Nanobody variants against a Micromonospora carrier domain

The target is a carrier domain-containing protein from Micromonospora, possibly just one domain of it. The site is a largely helical surface where hydrophobic side chains lie among acidic ones.

Target sequence: MTGLPEPTGLHEPVAAILRDEVLAAVLPGLDVQPTANLFESGADSLALIRLVNRANRVFEVEVDAAAFFQQPTSDVLTRLVVDQLQGGTGPGAAQ

Starting nanobody (VHH): QVQLVESGGGMVQPGGSLRLSCAASGFTVEEKIMSWVRRAPGKGPEWVSTISPGVGNTYYADSVKGRFTISRDNAKNTLYLQMNSLKPEDTALYYCARLGPRGPGEPSRIYWGQGTQVTVSS

Predicted complex (target, then binder):
């Protein structure tokens, strides 16, 4: 049952930190569902870059901005960070 | 080298309290995202609580919110979990975890201790 998109042990804490310490810092006052497209919610390209950079700094990971930009939701950013923490399954794992 | 040693587990009755400790070495607890994760028999890992670096914002799973409190003592380089109003469903092996960065030769950015058993039963 835990073979789906993310392990149950990490998604929730990563999502909470992203909301409170990444999204709130870069996009103060934005209150959207985790599946809402951030471009359509008012973020511009620079804000999305700042989200990735801050997430990488906070979690000490190397999320690929291009992967996030394909579907820029906080849920996708959460998944990309969790993937990096759990063994670096993304392109930046070798970094 | 990074080492995490959990202690303070035991058997308690429903409604009781326990305080778990996680002594850390090889890094500074204040500088890392630190979490408590538990694994009940036959289940996968379940996140319990997290404290962020520096100022130390705290985060809790809904199932423990209001009952558990994560904290750290930076002088002792130790993480704590105060567990109050314990329920049978809190029975699990409790792990201390450090998130990131990856150590030399490590396959993931998560370091786990050995765990400490908490058993809540009448």
């Amino acid at each position: 049952m835990t073979g789906l998109p993310e392990p149950t042990g990490l998604h929730e804490p990563v999502a909470a930190i992203l909301r409170d310490e990444v999204l709130a810092a870069v996009l103060p006052g934005l209150d959207v569902q985790p599946t809402a497209n951030l471009f359509e919610s008012g973020a511009d390209s620079l804000a999305l870059i700042r989200l990735v950079n801050r997430a990488n700094r906070v979690f000490e990971v190397e999320v690929d901005a291009a992967a996030f930009f394909q579907q820029p939701t906080s849920d996708v950013l959460t998944r990309l960070v969790v993937d990096q923490l759990q063994g670096g399954t993304g392109p930046g794992a070798a970094q | 080298q990074v080492q995490l040693v959990e202690s303070g587990g035991g058997m308690v009755q429903p409604g009781g309290s326990l305080r778990l400790s996680c002594a850390a070495s090889g890094f500074t607890v204040e500088e890392k995202i630190m979490s408590w994760v538990r694994r009940a028999p036959g289940k996968g890992p379940e996140w319990v609580s997290t404290i962020s670096p520096g100022v130390g914002n705290t985060y809790y799973a809904d199932s423990v919110k209001g009952r558990f409190t994560i904290s750290r003592d930076n002088a002792k380089n130790t993480l704590y979990l105060q567990m109050n109003s314990l329920k049978p469903e809190d029975t699990a092996l409790y792990y201390c975890a450090r998130l990131g960065p990856r150590g030399p030769g490590e396959p993931s950015r998560i370091y786990w201790g050995q765990g400490t058993q908490v058993t809540v039963s009448s």

Numbering is sequential along each chain, without an antibody scheme. All structures and binding changes here are computed, not measured.

At the start, binder Ile33 rests on target Ile17, Val58 and Phe59, and binder Leu99 and Ile110 meet target Leu85. Binder Ser52, Asn57 and Tyr59 hydrogen-bond to target Glu21, while binder Lys32 pairs with target Glu60. Each round tests one substitution against the parent, the best design so far.

Round 1 tests Ser52His in CDR2, and predicted affinity falls sharply. Serine hydrogen-bonds to target Glu21, whereas the histidine variant cannot be placed reliably. The ring may be too large for a spot that suits a hydroxyl.

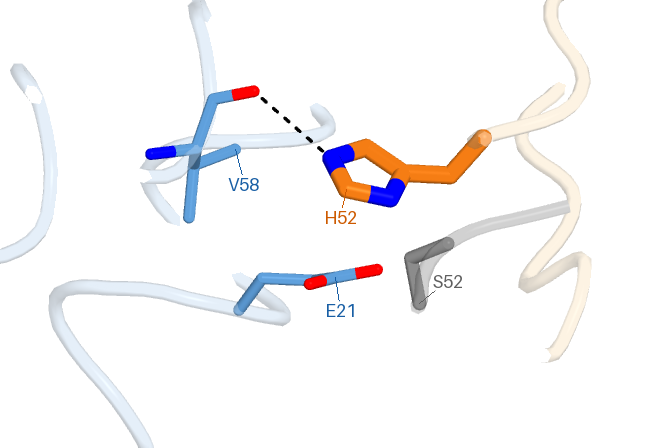
Ser52His beside target Glu21 and Val58, with the old side chain gray, the new one orange and target residues blue. In every panel, a dashed line is a polar contact in that particular model; only those that persist from model to model count as bonds in the text.

In round 2, Ile33Glu in CDR1 makes the modelled interaction much weaker. Isoleucine covers target Ile17, Val58 and Phe59; with glutamate, no dependable complex emerges. Burying a charge against this hydrophobic patch is probably costly.

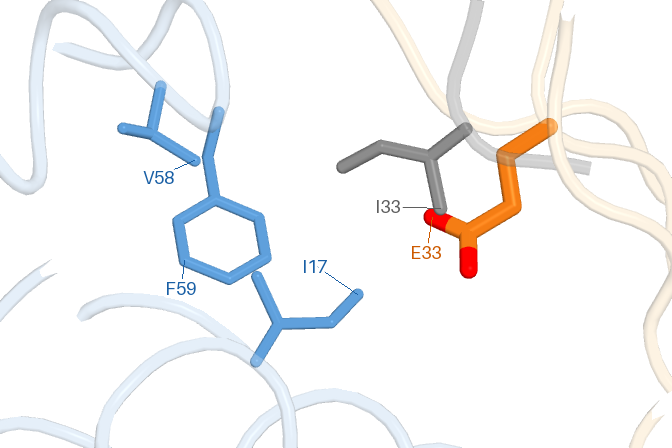
Ile33Glu with target Ile17, Val58 and Phe59.

Round 3 puts Ile110Asp in CDR3, and predicted affinity falls. Isoleucine lies against target Leu10 and Leu85, which aspartate only grazes. The binder shifts, and its Leu99 trades target Leu85 for Leu10. A short, charged side chain seems a poor partner for two leucines.

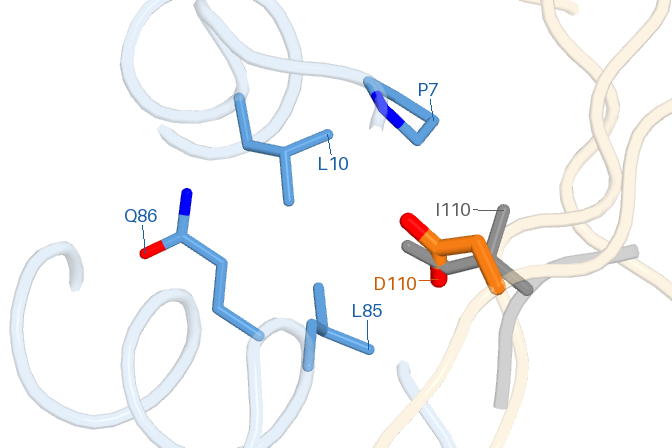
Ile110Asp with target Pro7, Leu10, Leu85 and Gln86.

With Lys32Val in CDR1, round 4 gives a weaker modelled interaction. Lysine's salt bridge to target Glu60 disappears, and valine finds no lasting partner. CDR3 also loses contacts with target Gln84 and Leu85, so the cost may extend beyond the charge pair.

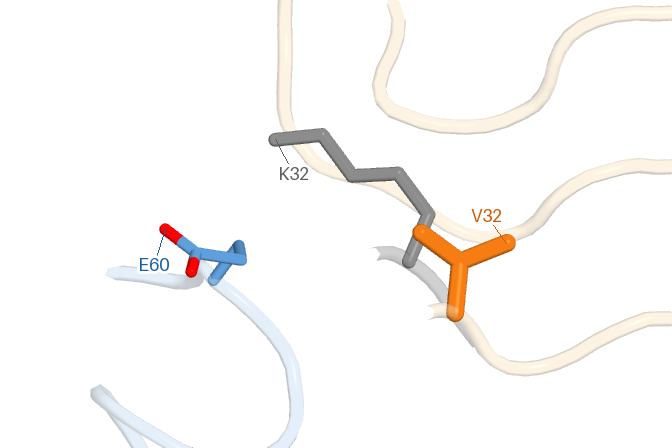
Lys32Val with target Glu60.

Round 5 tries Ile33Thr, and predicted affinity falls. Of isoleucine's three target partners, threonine only brushes Ile17 and Val58. The framework gains backbone hydrogen bonds to target Thr8, while binder Arg109 loses several contacts. The smaller, more polar residue probably covers the patch less well.

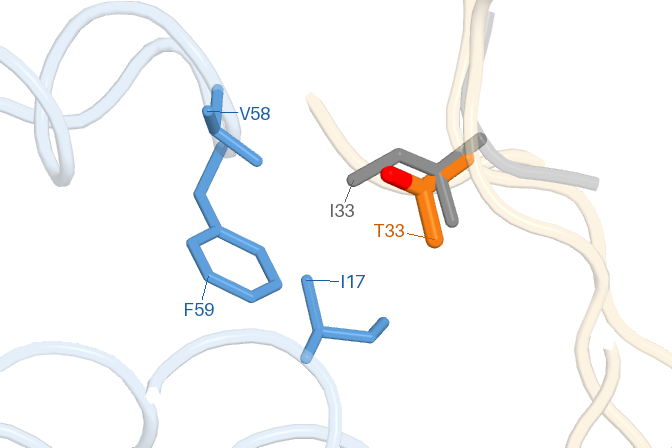
Ile33Thr with target Ile17, Val58 and Phe59.

Round 6 tries Pro101Arg in CDR3, and predicted affinity rises. Proline simply leans on target Glu60. Arginine keeps that contact, adds hydrogen bonds to the same residue and forms a salt bridge with target Glu62. The pose shifts, rearranging the contacts of binder Ser108 and Arg109. A long, positive side chain plausibly complements this acidic loop, and the variant becomes the parent.

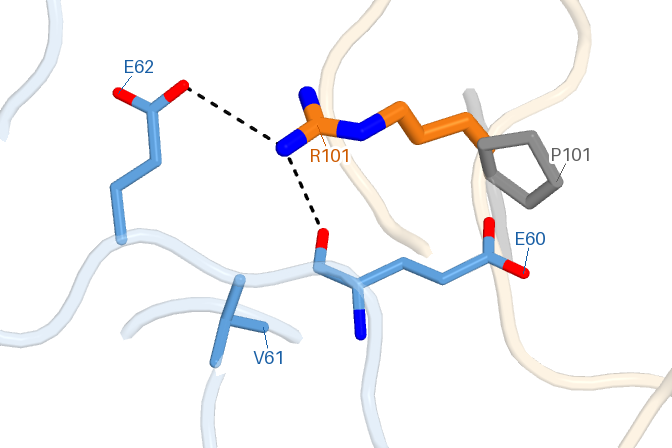
Pro101Arg with target Glu60, Val61 and Glu62.

Ser108Leu, in CDR3, leaves the modelled interaction far weaker in round 7. Serine touches target Glu60 and hydrogen-bonds to the backbone of target Phe59; leucine instead settles against target Val61, Gln84 and Leu85. Binder Arg101 and Arg109 both lose contacts, suggesting that the new packing comes at the expense of the surrounding loop.

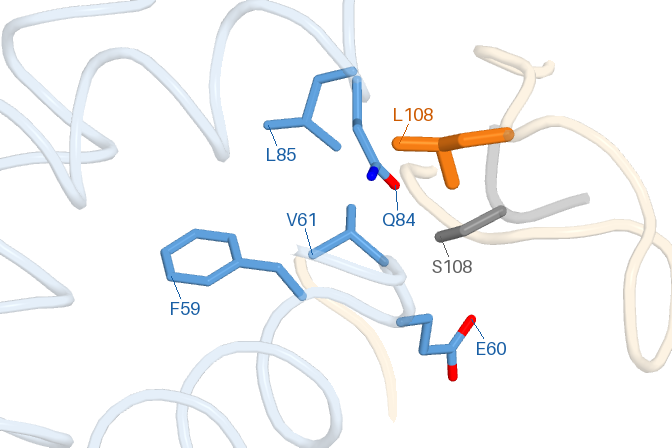
Ser108Leu with target Phe59, Glu60, Val61, Gln84 and Leu85.

In round 8, Gly100Pro in CDR3 brings a steep fall in predicted affinity. Glycine only skims target Phe59 and Glu60, and the proline variant has no trustworthy pose to inspect. Proline may forbid a backbone shape that the loop needs.

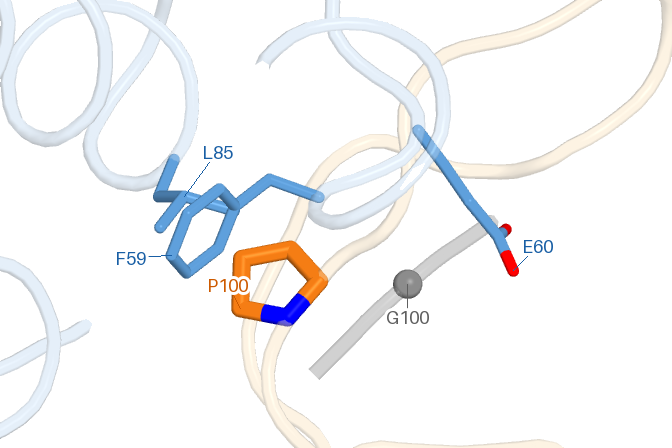
Gly100Pro laid onto the parent's pose, with target Phe59, Glu60 and Leu85.

Round 9 tests Gly100Arg, and the modelled interaction gets weaker. Like glycine, arginine makes only glancing contact, here with target Glu60 and Leu85. The binder moves, and its Arg101 loses hydrogen bonds to target Glu60. Together with the proline result, this suggests that glycine's small size or flexibility helps position its neighbour.

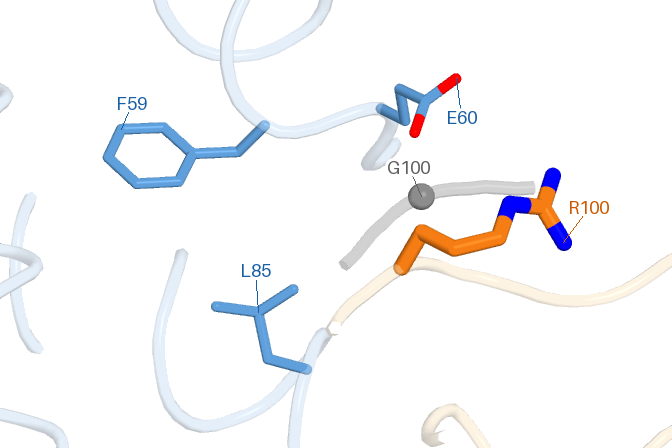
Gly100Arg with target Phe59, Glu60 and Leu85.

With Ser108His in round 10, predicted affinity holds about level. In a shifted pose, histidine meets target Ala93 in place of serine's partners, Phe59 and Glu60. Binder Arg101 loses some contact with target Glu60, while binder Ile33 picks up target Val58. Gains and losses may cancel, and the parent keeps serine.

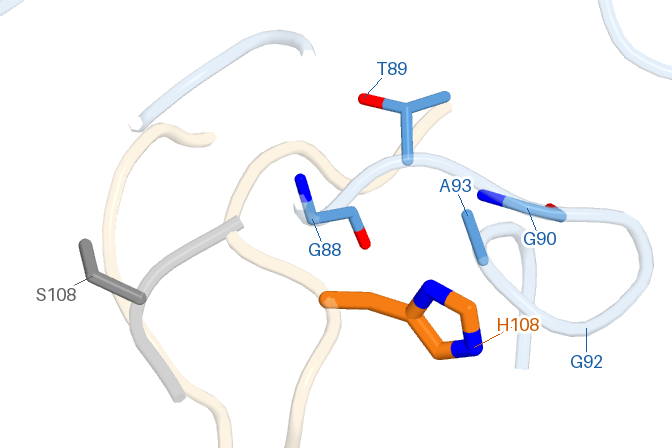
Ser108His with the parent laid onto the new pose, near target Gly88, Thr89, Gly90, Gly92 and Ala93.

Round 11 introduces Ile33Tyr, which weakens the modelled interaction. In this parent, isoleucine contacts target Ile17 and Phe59. Tyrosine keeps the first, loses the second, reaches target Val58 and hydrogen-bonds to target Glu21. The added contacts do not explain the decline, though the ring may fit poorly, and binder Asp62 now nears the like-charged target Glu12.

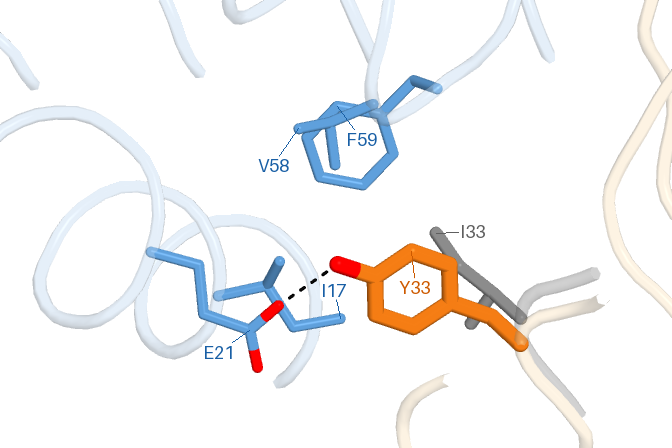
Ile33Tyr with target Ile17, Glu21, Val58 and Phe59.

In round 12, Tyr59Trp in CDR2 leaves predicted affinity essentially unchanged. Both rings lie across target Ala16, Ile17 and Asp20, and the hydrogen bond moves from target Glu21 to Asp20. It looks like an even exchange, and tyrosine stays.

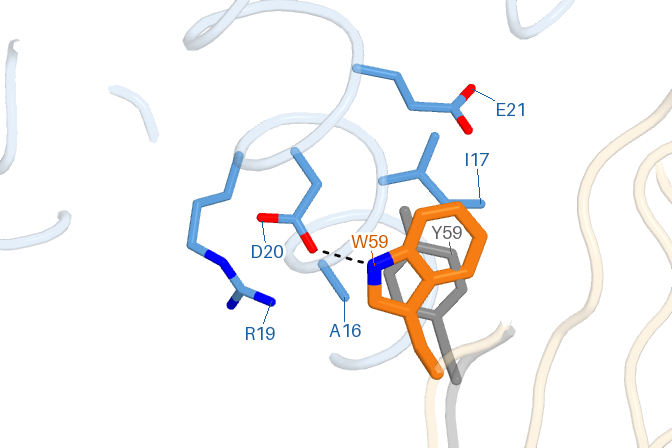
Tyr59Trp with target Ala16, Ile17, Asp20 and Glu21.

Round 13 introduces Arg109Gly in CDR3, and the modelled interaction gets stronger. Arginine hydrogen-bonds to the backbone of target Gln84 and touches target Gly87, whereas glycine hardly reaches target Leu85. The binder resettles: its Ile33 gains target Val58, its Val37 meets target Pro7, and its Pro45 forms a backbone hydrogen bond with target Thr8, although binder Tyr59 and Arg101 give up some contacts. Removing the long side chain may allow a better overall fit. Gly109 joins Arg101 in the parent.

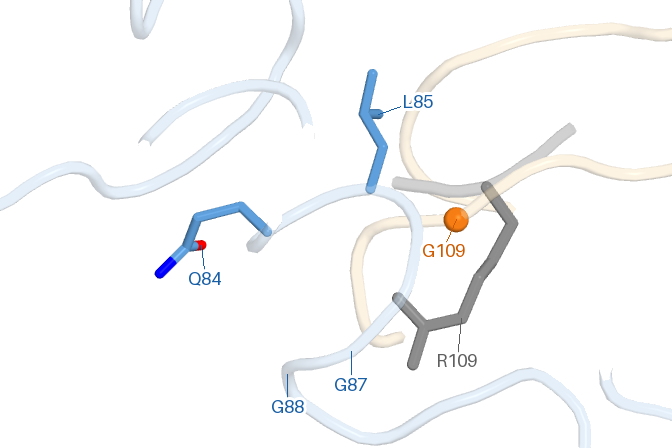
Arg109Gly with target Gln84, Leu85, Gly87 and Gly88.

Thr50Phe in CDR2 lowers predicted affinity in round 14. Threonine sits on target Pro13, and phenylalanine extends to target Ile17 as well. Nearby, binder Trp47 gains target Leu10 but loses target Glu12 and its backbone hydrogen bond to target Thr8. The larger ring may be displacing the framework.

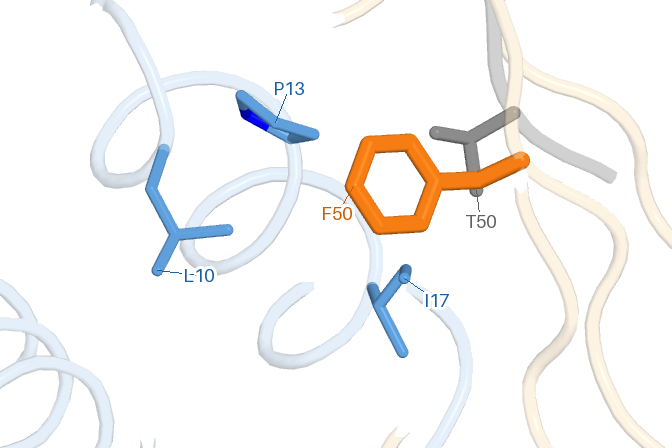
Thr50Phe with target Leu10, Pro13 and Ile17.

Round 15 tests Ser108Arg, and the modelled interaction weakens. In this parent, serine hydrogen-bonds to the backbone of target Glu60 and contacts target Val61; arginine merely brushes target Gln95. The pose changes and binder Arg101 loses its salt bridge to target Glu62, so the added charge appears to disturb one pair without forming another.

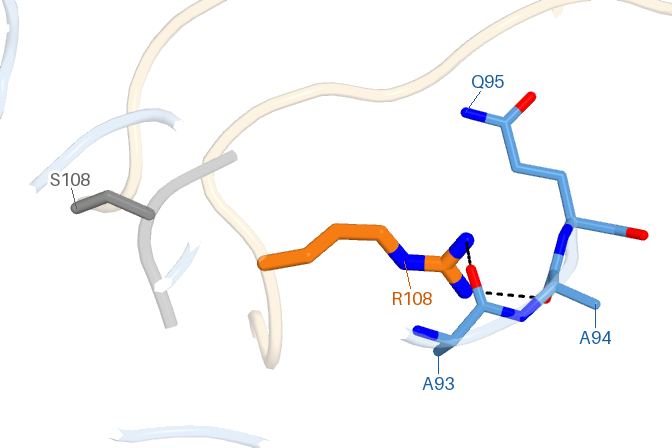
Ser108Arg with the parent laid onto the new pose, near target Ala93, Ala94 and Gln95.

With Gly109Met in round 16, predicted affinity falls a long way. Methionine rests on target Thr89, replacing glycine's faint contact with target Leu85, and binder Thr50 leaves target Pro13. These modest changes do not account for so large a loss, but glycine now outranks two long side chains here, suggesting that bulk is unwelcome.

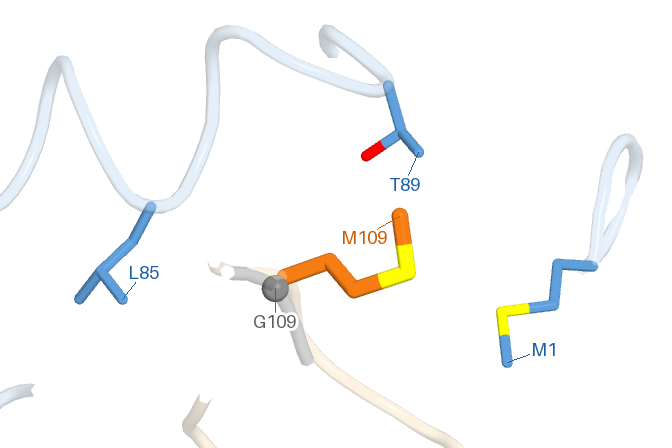
Gly109Met with target Met1, Leu85 and Thr89.

In round 17, Arg101Leu gives a weaker modelled interaction. Leucine lies against target Glu60 and has a backbone hydrogen bond to it, but cannot reproduce arginine's salt bridge with target Glu62. A new pairing of binder Arg98 with target Glu60 apparently does not compensate, supporting a role for positive charge at binder position 101.

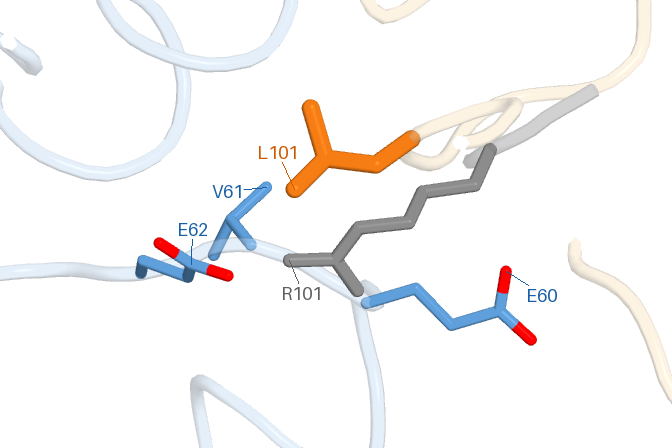
Arg101Leu with target Glu60, Val61 and Glu62.

Round 18 tries Tyr59Val, and predicted affinity stays about the same. Tyrosine covers target Ala16 and Ile17 and hydrogen-bonds to target Asp20, while valine contacts target Pro13 and Ala16. Neither the ring nor its hydrogen bond seems essential. The parent retains tyrosine.

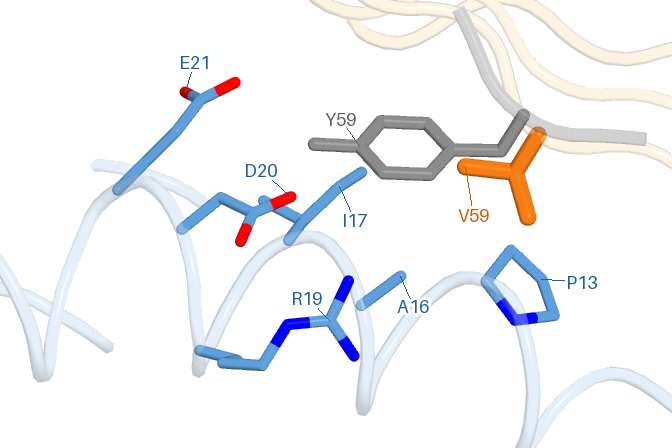
Tyr59Val with target Pro13, Ala16, Ile17 and Asp20.

Round 19 tests Pro53Ala in CDR2, and predicted affinity rises. Proline has no consistent target contact, and alanine only grazes target Glu21. Elsewhere, binder Arg101 regains its packing against target Glu60. Direct contacts explain little; perhaps a less rigid backbone helps the adjacent binder Ser52 settle. The substitution is kept.

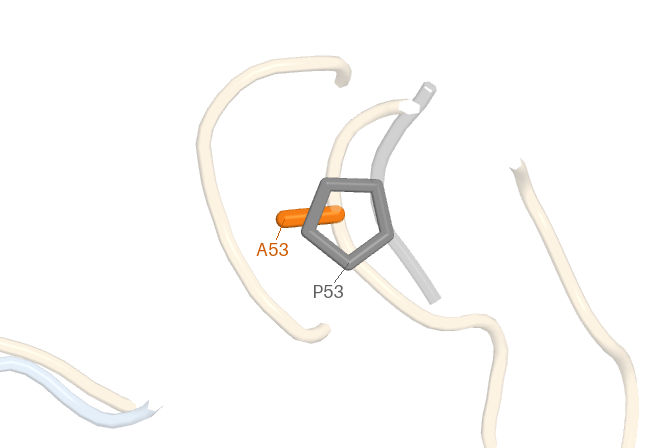
Pro53Ala, with no target residue close enough to be drawn.

The best design in the series is Pro53Ala/Pro101Arg/Arg109Gly, with a confidently modelled interface and predicted affinity far above that of the start.

Final sequence: QVQLVESGGGMVQPGGSLRLSCAASGFTVEEKIMSWVRRAPGKGPEWVSTISAGVGNTYYADSVKGRFTISRDNAKNTLYLQMNSLKPEDTALYYCARLGRRGPGEPSGIYWGQGTQVTVSS

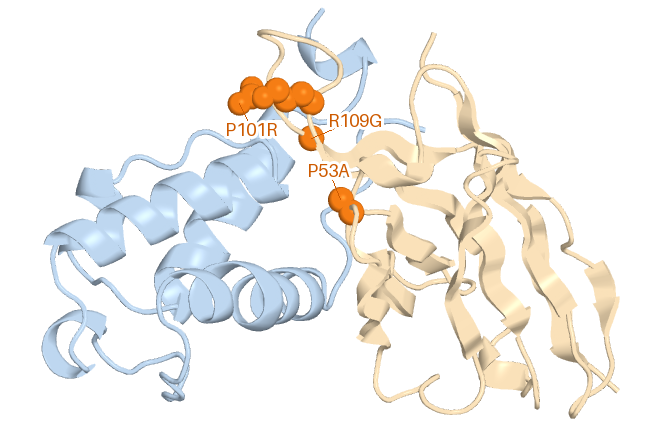
The final complex, with the target pale blue, the binder pale orange and the side chains that differ from the start as orange spheres.

Against this target, the predictions favor aliphatic side chains on the hydrophobic patches: binder Ile33 on target Ile17, Val58 and Phe59, and binder Ile110 on target Leu10. Around these, they favor well-placed partners for the acids, with binder Lys32 at target Glu60, binder Arg101 at target Glu62, and the small hydroxyl of binder Ser52 at target Glu21. In the final model, framework Pro45 and Trp47 also make backbone hydrogen bonds to target Thr8, though neither position is varied.

The predictions also favor small residues at several binder positions: glycine at 100 and 109, alanine at 53, and threonine over phenylalanine at 50. Binder position 108 accepts serine or histidine but fares worse with leucine or arginine, while 59 tolerates tyrosine, tryptophan or valine. They argue against acidic or small polar residues on the hydrophobic patches, tyrosine at binder position 33, positive charge with no acidic partner in reach, and bulk that gains local contacts while disturbing its neighbours.